Scientist: The surface this nanobody covers on RecO, a DNA repair protein from Balneolaceae, is mostly helical, with some strand and loop residues, and mixes hydrophobic side chains with charged ones.

The target sequence is: MITKTEAIVLRSVDFQESSLIVTLFTRKHGKVAVIAKGARRPKSKLAAFFVPGQILEAVIFMKETREVQTLSDVSYLLKLDNLRTDLEKMALSVTALELTSQIIHSHEPNEDLFQLLVKMLSWINDREHVSRIMFPYLQIRLADAAGVGLQPDTTISNDSGTESGSGYMNIESGTISEIAEGSESIRLTPLQFAFVRESLHSMNSGIFTLKLSQSELSELIEYLDRYFRYHFEGTRPRKSDAIFEQILKN

The starting binder is: QVQLQESGGGLVQAGGSLRLSCTTSGFKFSIYTMSWFRQAPGEEREFVGAIDLLGRETDYADSVKGRFTISRDNAKNTFYLQMNSLKTEDTAVYYCARLPDGDIFDDFDVWGQGTQVTVSS

Folding the sequences together gives this model.
């Protein structure tokens, strides 16, 4: 079957003498691996399409009996040339792509996640610089689009035994609240708690007013990594983790 | 500066057709859901239809479904409302809009100035 779909390049690897195997997040078919035959030949202009984060229209020859499909044609829908213009943009874009690759499945389209990723990559591309708070924000928004988003739980908000404005991220139940729930609860500082709650609201640039310390930010990223590992078995350390650690030390 | 400008309105007889255009500038058009609204005198502004990012899906109000078609040309930063089988009830000022969608920072609603469509019997 020949199919045409919007696609985001998640990863490319060299294959044989002159080809690439490209992992695509396709809008119509979920995660699809394709072979781009001859993409690495000396005069080919094909390889440029398969830089991770590019947004393409792909024509794919699909056979259900194969794990790797054949790419027949490709063109740009959005050419995002500025995803890697500094270390923070590169780390954020690579993190977005790696998390997405870990949470999507073959033949399972996810429209909310596809739209979110297109918008995030485009936003990153168009900024001269990105704030470090975008890393936990991206984690929170990707979790939500993947169907395991944190949910606010405000059943009891005046517990005198808790620090004012602090709260918990309850990993097992997937909630954020003033009450610890279950065996996998992480206490958040008031700023961390406020940041997570603000990140759950649509259209909220208020997160940029929250002045998390470097340690609070680093902790929150680790807590959200733990959240992903709990909900998505088989997640792997990301290449972006080393880059991000270097950014935070500065 | 984010700008939206409607064109193509006018007077048409019932049963006729019109095509409205909305030309946009100042933002990355292709990643936004774009919408048409209309407002008859003395009434609230009402949703007509929308087209999602990159142009895959459209959605329509029940009152126009089957008669109106939305399309987009991302290369021209323009989207369209094709109105067929027009009725006198379709008489209104038509607005294009980019509404907030929750995934983009500093995303606020942007409206065109509107274009008059008058359907005579």
């Amino acid at each position: 079957m020949i199919t045409k779909t919007e696609a985001i390049v998640l990863r490319s690897v060299d294959f044989q003498e002159s080809s690439l195997i490209v992992t695509l997040f396709t809008r119509k078919h979920g995660k699809v691996a394709v072979i781009a035959k001859g993409a690495r030949r000396p005069k080919s202009k094909l390889a440029a399409f398969f830089v991770p984060g590019q947004i393409l229209e792909a024509v794919i020859f699909m056979k259900e009996t194969r794990e790797v499909q054949t790419l027949s044609d490709v063109s740009y829908l959005l050419k995002l040339d500025n995803l890697r213009t500094d270390l923070e943009k590169m780390a954020l874009s690579v993190t977005a792509l790696e998390l997405t690759s870990q949470i999507i499945h073959s033949h399972e389209p996810n429209e909310d996640l596809f739209q979110l990723l297109v918008k995030m990559l485009s936003w990153i591309n168009d900024r001269e610089h990105v704030s470090r708070i975008m890393f936990p924000y991206l984690q929170i928004r990707l979790a939500d689009a993947a169907g395991v988003g944190l949910q606010p739980d405000t059943t009891i908000s005046n517990d005198s035994g808790t620090e004012s404005g602090s709260g918990y991220m309850n990993i097992e139940s997937g909630t954020i609240s003033e009450i610890a729930e279950g065996s996998e609860s992480i206490r958040l500082t008031p700023l961390q708690f406020a940041f997570v709650r603000e990140s759950l609201h649509s259209m909220n640039s208020g997160i940029f007013t929250l002045k998390l310390s470097q340690s609070e930010l680093s902790e929150l990223i680790e807590y959200l990594d733990r959240y992903f590992r709990y909900h998505f078995e088989g997640t792997r350390p990301r290449k972006s983790d080393a880059i991000f650690e270097q950014i935070l030390k500065n | 500066q984010v700008q939206l400008q409607e064109s193509g309105g006018g007077l048409v007889q019932a049963g006729g057709s019109l095509r409205l255009s909305c030309t946009t500038s100042g933002f990355k058009f292709s990643i936004y859901t774009m919408s048409w609204f209309r407002q008859a005198p003395g009434e609230e502004r009402e949703f007509v239809g929308a087209i999602d990012l990159l142009g895959r899906e459209t959605d329509y109000a029940d009152s126009v479904k089957g008669r109106f078609t939305i399309s987009r040309d991302n290369a021209k930063n323009t989207f369209y409302l094709q109105m067929n089988s027009l009725k006198t009830e379709d008489t209104a000022v038509y607005y294009c809009a980019r509404l907030p969608d929750g995934d983009i920072f500093d995303d606020f609603d942007v409206w065109g100035q509107g274009t008059q469509v008058t359907v005579s019997s």

Numbering is sequential along each chain, with no antibody scheme. How should I read the outcomes?

Colleague: Every gain, loss or lack of change is estimated by computation rather than measured, as is every structure. Each candidate adds binder mutations to the best design so far and is compared with it.

Scientist: What happens with I31F in CDR1 and I104D in CDR3?

Colleague: Predicted binding is greatly reduced. The original I31 rests against target S122, and I104 against target K119, but the candidate has no reliable bound model. Added bulk at 31 or lost hydrophobic contact at 104 could be responsible. Neither mutation is kept.

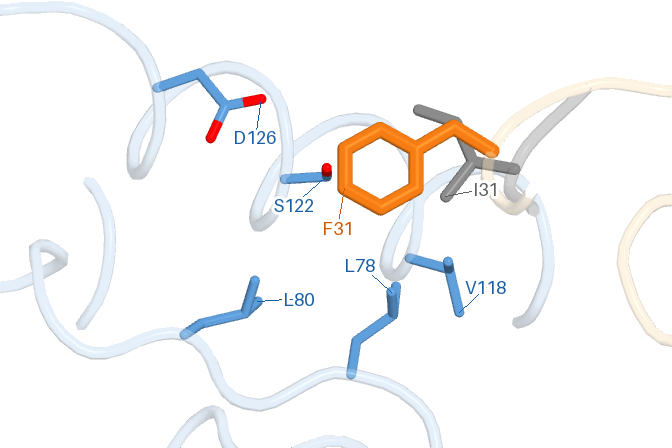
I31F is overlaid on the earlier pose, with the old side chain gray, the new one orange, and target residues including V118, S122 and D126 blue. These views use one predicted model apiece and draw its polar contacts as dashes; the description keeps to bonds found in a majority of the models.

Scientist: How about I104L with D106G, both in CDR3?

Colleague: The predicted effect is strongly negative, so the starting design stays. Beforehand, I104 touches target K119 and D106 hydrogen-bonds to target S205; afterward, the binder's placement is uncertain. Leucine branches differently and glycine has no side chain to form that bond, so either change might matter.

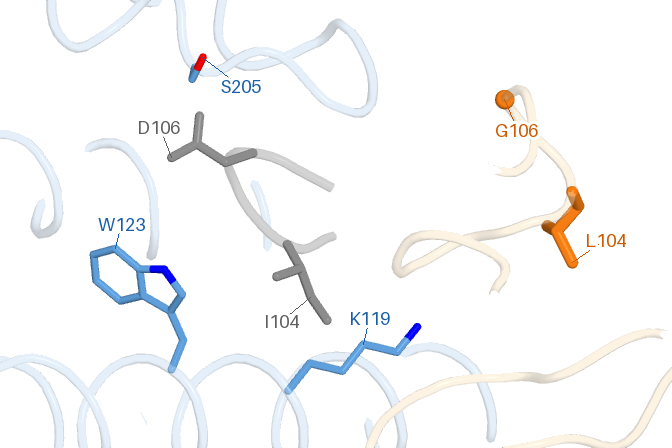
I104L and D106G are overlaid on the earlier pose beside target K119, W123 and S205.

Scientist: And D103G alone?

Colleague: Predicted affinity is much lower, and the candidate is dropped. In CDR3, D103 contacts target L116 and forms salt bridges with target K119 and R141. The glycine variant cannot be placed with confidence, which suggests that this particular design depends on the aspartate's charge or its restraint of the loop.

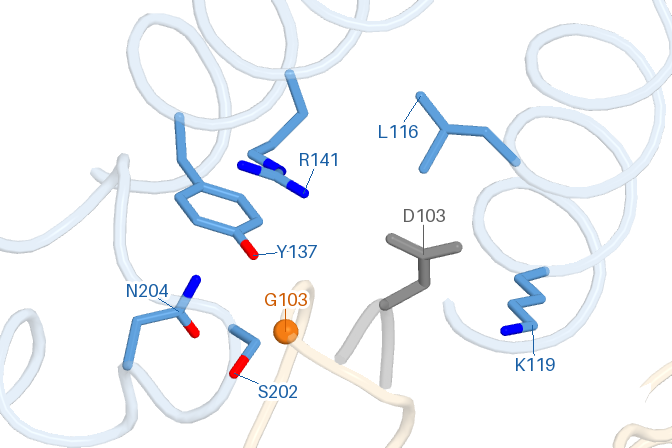
D103G is shown with target L116, K119, Y137 and R141.

Scientist: What do L53P in CDR2 and I104F do?

Colleague: Together they are computed to be highly unfavorable, and neither is retained. L53 lies against target Q115, V118 and K119, and its backbone hydrogen-bonds to target R27. Proline might distort that backbone, while phenylalanine might not fit where I104 meets target K119. There is no dependable model of the new contacts.

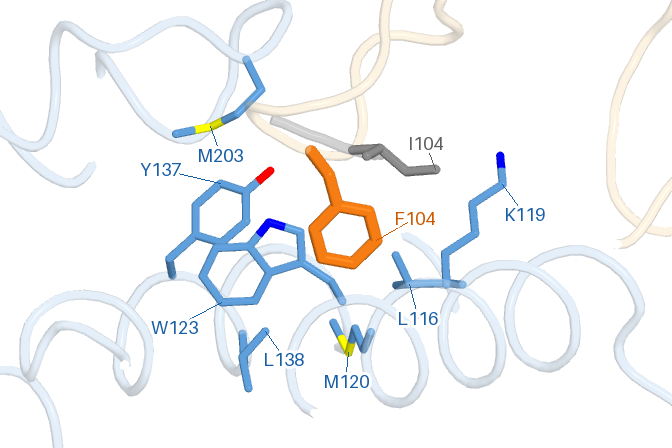
I104F is shown among target K119, M120, W123 and Y137.

Scientist: What about D103Y with I104T?

Colleague: Predicted binding is sharply reduced, leaving the start as the best design so far. Tyrosine cannot reproduce D103's salt bridges to target K119 and R141, and threonine offers that lysine less hydrophobic surface than isoleucine. These are only possible causes, since the bound arrangement is unresolved.

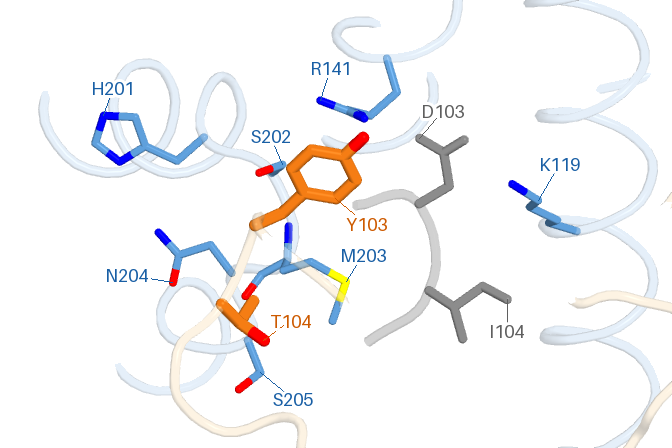
D103Y and I104T are overlaid on the earlier pose near target K119, R141 and M203.

Scientist: How does R56S in CDR2 fare?

Colleague: Predicted affinity is higher, and R56S is carried forward. The arginine forms a salt bridge with target E111 but also presses against target R27, another positive charge. Serine only grazes target E6 and R27. Relief from repulsion or crowding plausibly outweighs the lost salt bridge.

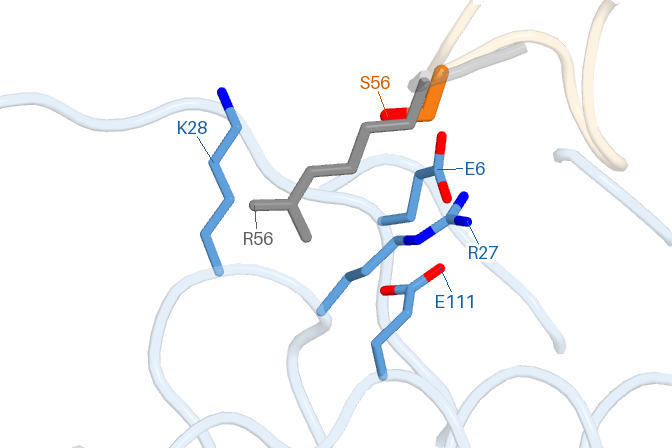
R56S is shown with target E6, R27 and E111.

Scientist: From there, what follows from L53V and S56D?

Colleague: The predicted effect is very negative, so both are discarded. L53 contacts target Q115 and V118, while S56 sits at the edge of target E6 and R27. The candidate yields no trustworthy pose. Valine may be too short to reach the helix, or aspartate may repel target E6.

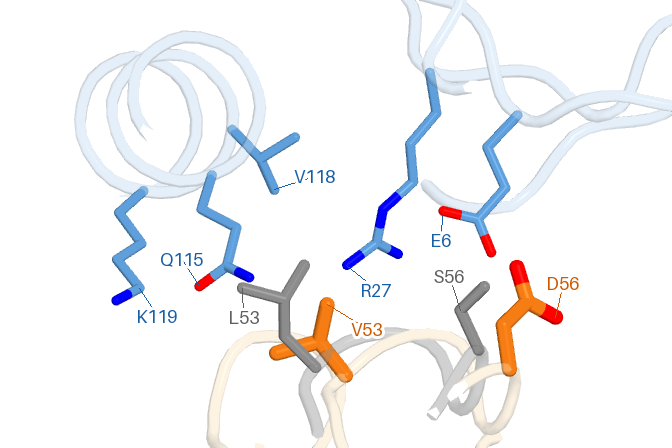
L53V and S56D are overlaid on the earlier pose with target E6, R27, Q115 and V118.

Scientist: Suppose S30I in CDR1 is combined with D103G?

Colleague: Predicted binding is improved, and both join R56S in the best design so far. Where S30 only brushes target L78, isoleucine settles against it. G103 gives up the salt bridges but makes a backbone hydrogen bond to target R141. Elsewhere in the binder, K28 gains contact with target L78 as L54 loses it, I31 reaches target V118, and S56 hydrogen-bonds to target E6.

D103G alone is computed to be very unfavorable in the starting design, so its effect appears to depend on context. The hydrophobic contact at 30 may compensate, or R56S may help, but neither new mutation can take sole credit.

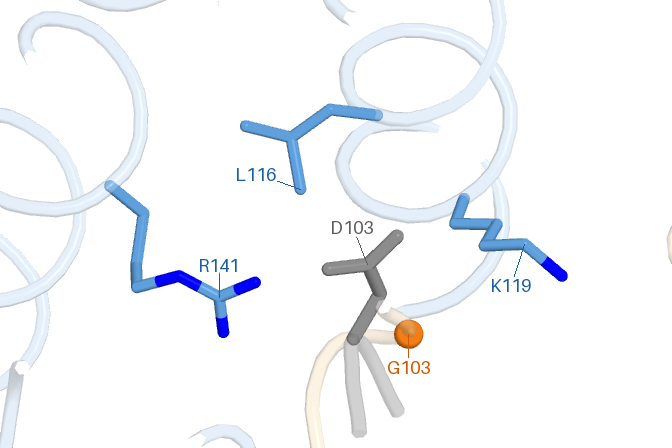
D103G is shown beside target L116, K119 and R141.

Scientist: What is the result of Y32P in CDR1 with L53V?

Colleague: Predicted affinity is far lower, and the pair is set aside. Y32 has only a glancing contact with target K119, whereas L53 engages target R27, Q115 and V118. The new contacts cannot be assigned reliably. Proline could bend CDR1, and valine, shared with an earlier unfavorable candidate, is also suspect.

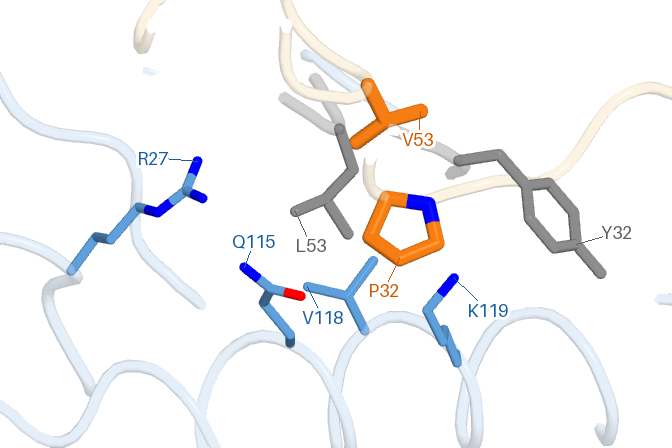
L53V and Y32P are overlaid on the earlier pose near target R27, Q115, V118 and K119.

Scientist: And I30R with D52E in CDR2?

Colleague: That combination is computed to be strongly unfavorable and is not kept. I30 leans on target L78, and D52 forms a salt bridge with target R27 while close to the negative target E111. No convincing complex emerges. Arginine may suit the leucine poorly, or the longer glutamate may misplace its charge.

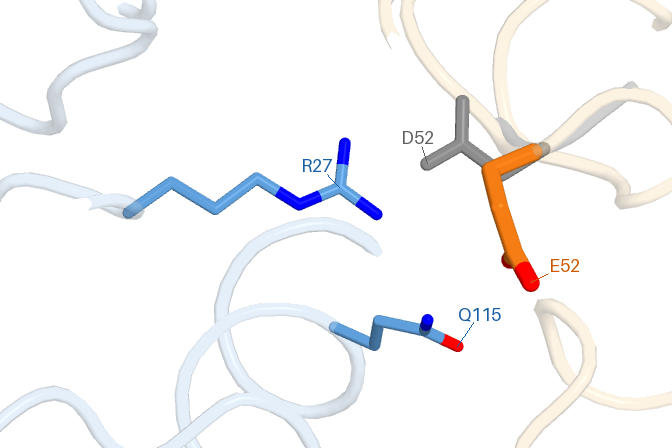
D52E is shown with target R27 and Q115.

Scientist: What does S56I do?

Colleague: The predicted effect is negative, so serine stays. S56 hydrogen-bonds with target E6, including a backbone interaction. Isoleucine trades that bonding for close contact with target E6, E57 and L77. This partly acidic patch seems to prefer a small, uncharged polar group to hydrophobic bulk.

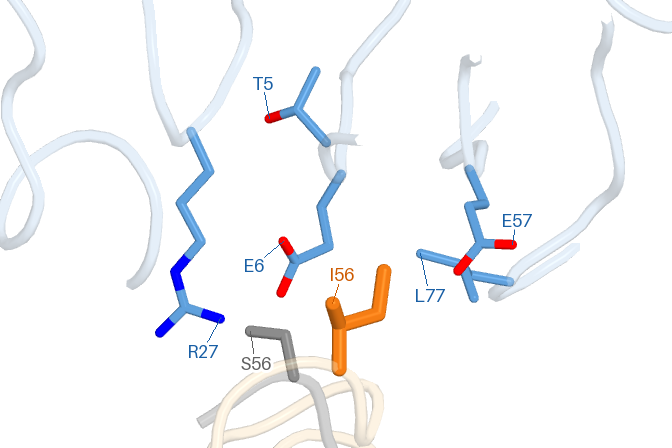
S56I is shown with target E6, R27, E57 and L77.

Scientist: Where does K28T in CDR1 with L53A lead?

Colleague: Predicted binding is greatly reduced, and neither is adopted. Binder K28 touches target L78, hydrogen-bonds to target S122 and forms a salt bridge with target D126. Threonine lacks its reach and charge, while alanine offers target Q115 and V118 much less surface than leucine. Either loss could matter, but the model is too uncertain to tell.

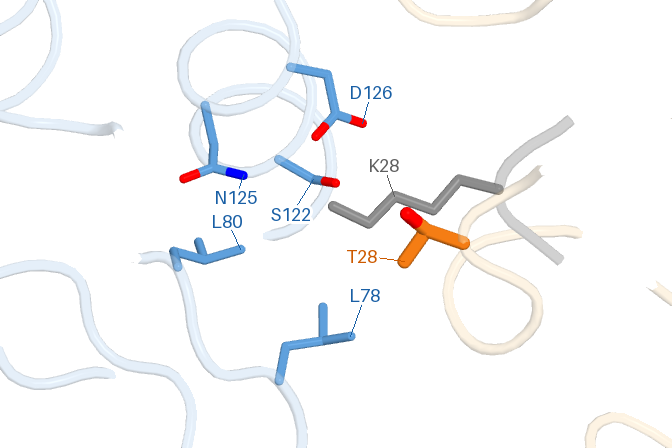
K28T is shown with target L78, S122 and D126.

Scientist: How about Y32S together with D52R?

Colleague: The predicted effect is positive, and both are carried forward. Position 32 goes from skimming target K119 to having no consistent target contact. Position 52 loses its salt bridge to target R27 but forms one with target E111, previously a like-charged neighbor. Turning that repulsion into attraction is a plausible explanation, though the two mutations are not separated.

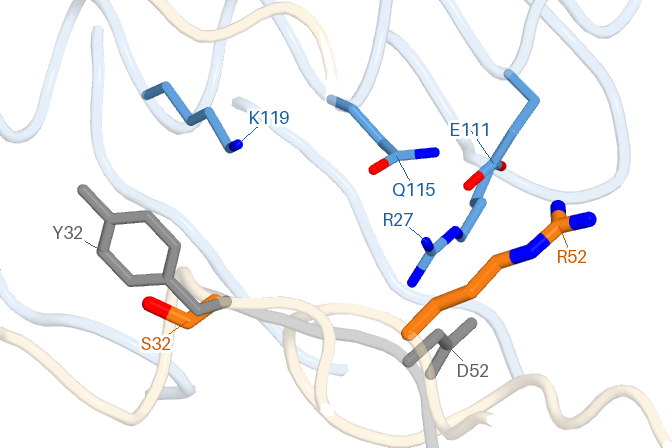
D52R and Y32S are shown with target R27, E111, Q115 and K119.

Scientist: And L53T on its own?

Colleague: Predicted affinity is lower, so leucine remains. Threonine keeps the backbone hydrogen bond to target R27 and adds another, but gives up the packing against target Q115, V118 and K119. Binder L54 also loses contact with target F114. Hydrophobic coverage of this helix seems worth more than the added polar bond.

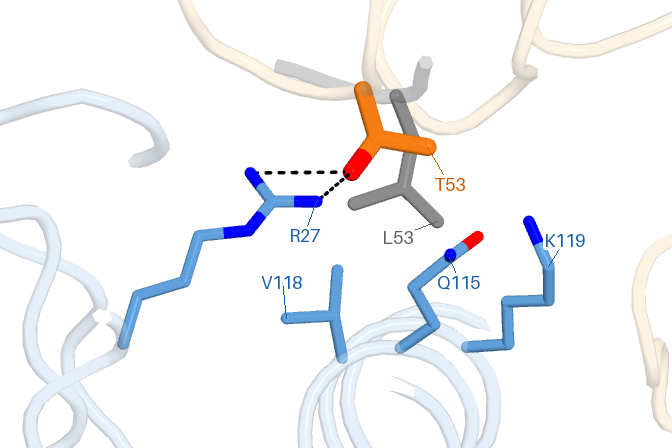
L53T is shown with target R27, Q115, V118 and K119.

Scientist: Which design ranks highest overall?

Colleague: The one carrying S30I, Y32S, D52R, R56S and D103G. Its predicted binding is greatly improved over the start, with moderate confidence in the modelled interface.

Its sequence is: QVQLQESGGGLVQAGGSLRLSCTTSGFKFIISTMSWFRQAPGEEREFVGAIRLLGSETDYADSVKGRFTISRDNAKNTFYLQMNSLKTEDTAVYYCARLPDGGIFDDFDVWGQGTQVTVSS

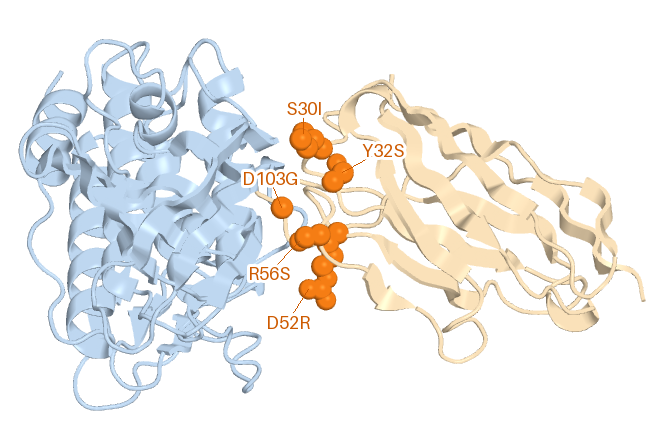
The whole final complex shows the target in pale blue and the binder in pale orange, with side chains that differ from the start as orange spheres.

Scientist: So what does this target want from a binder?

Colleague: The predictions favor hydrophobic contacts from all three binder loops. I30 meets target L78, L53 and L54 cover the helix around target F114 and V118, and I104 and F105 flank target W123. Around them, the favored design matches charges: K28 with target D126, R52 with target E111, and D101 with target K119. Serine suits position 56 beside target E6, while glycine at 103 is favored here only alongside I30 and S56.

The predictions argue against shortening L53 or putting bulk or charge at 56. Replacing I104 also looks risky, though it is only ever changed together with another position.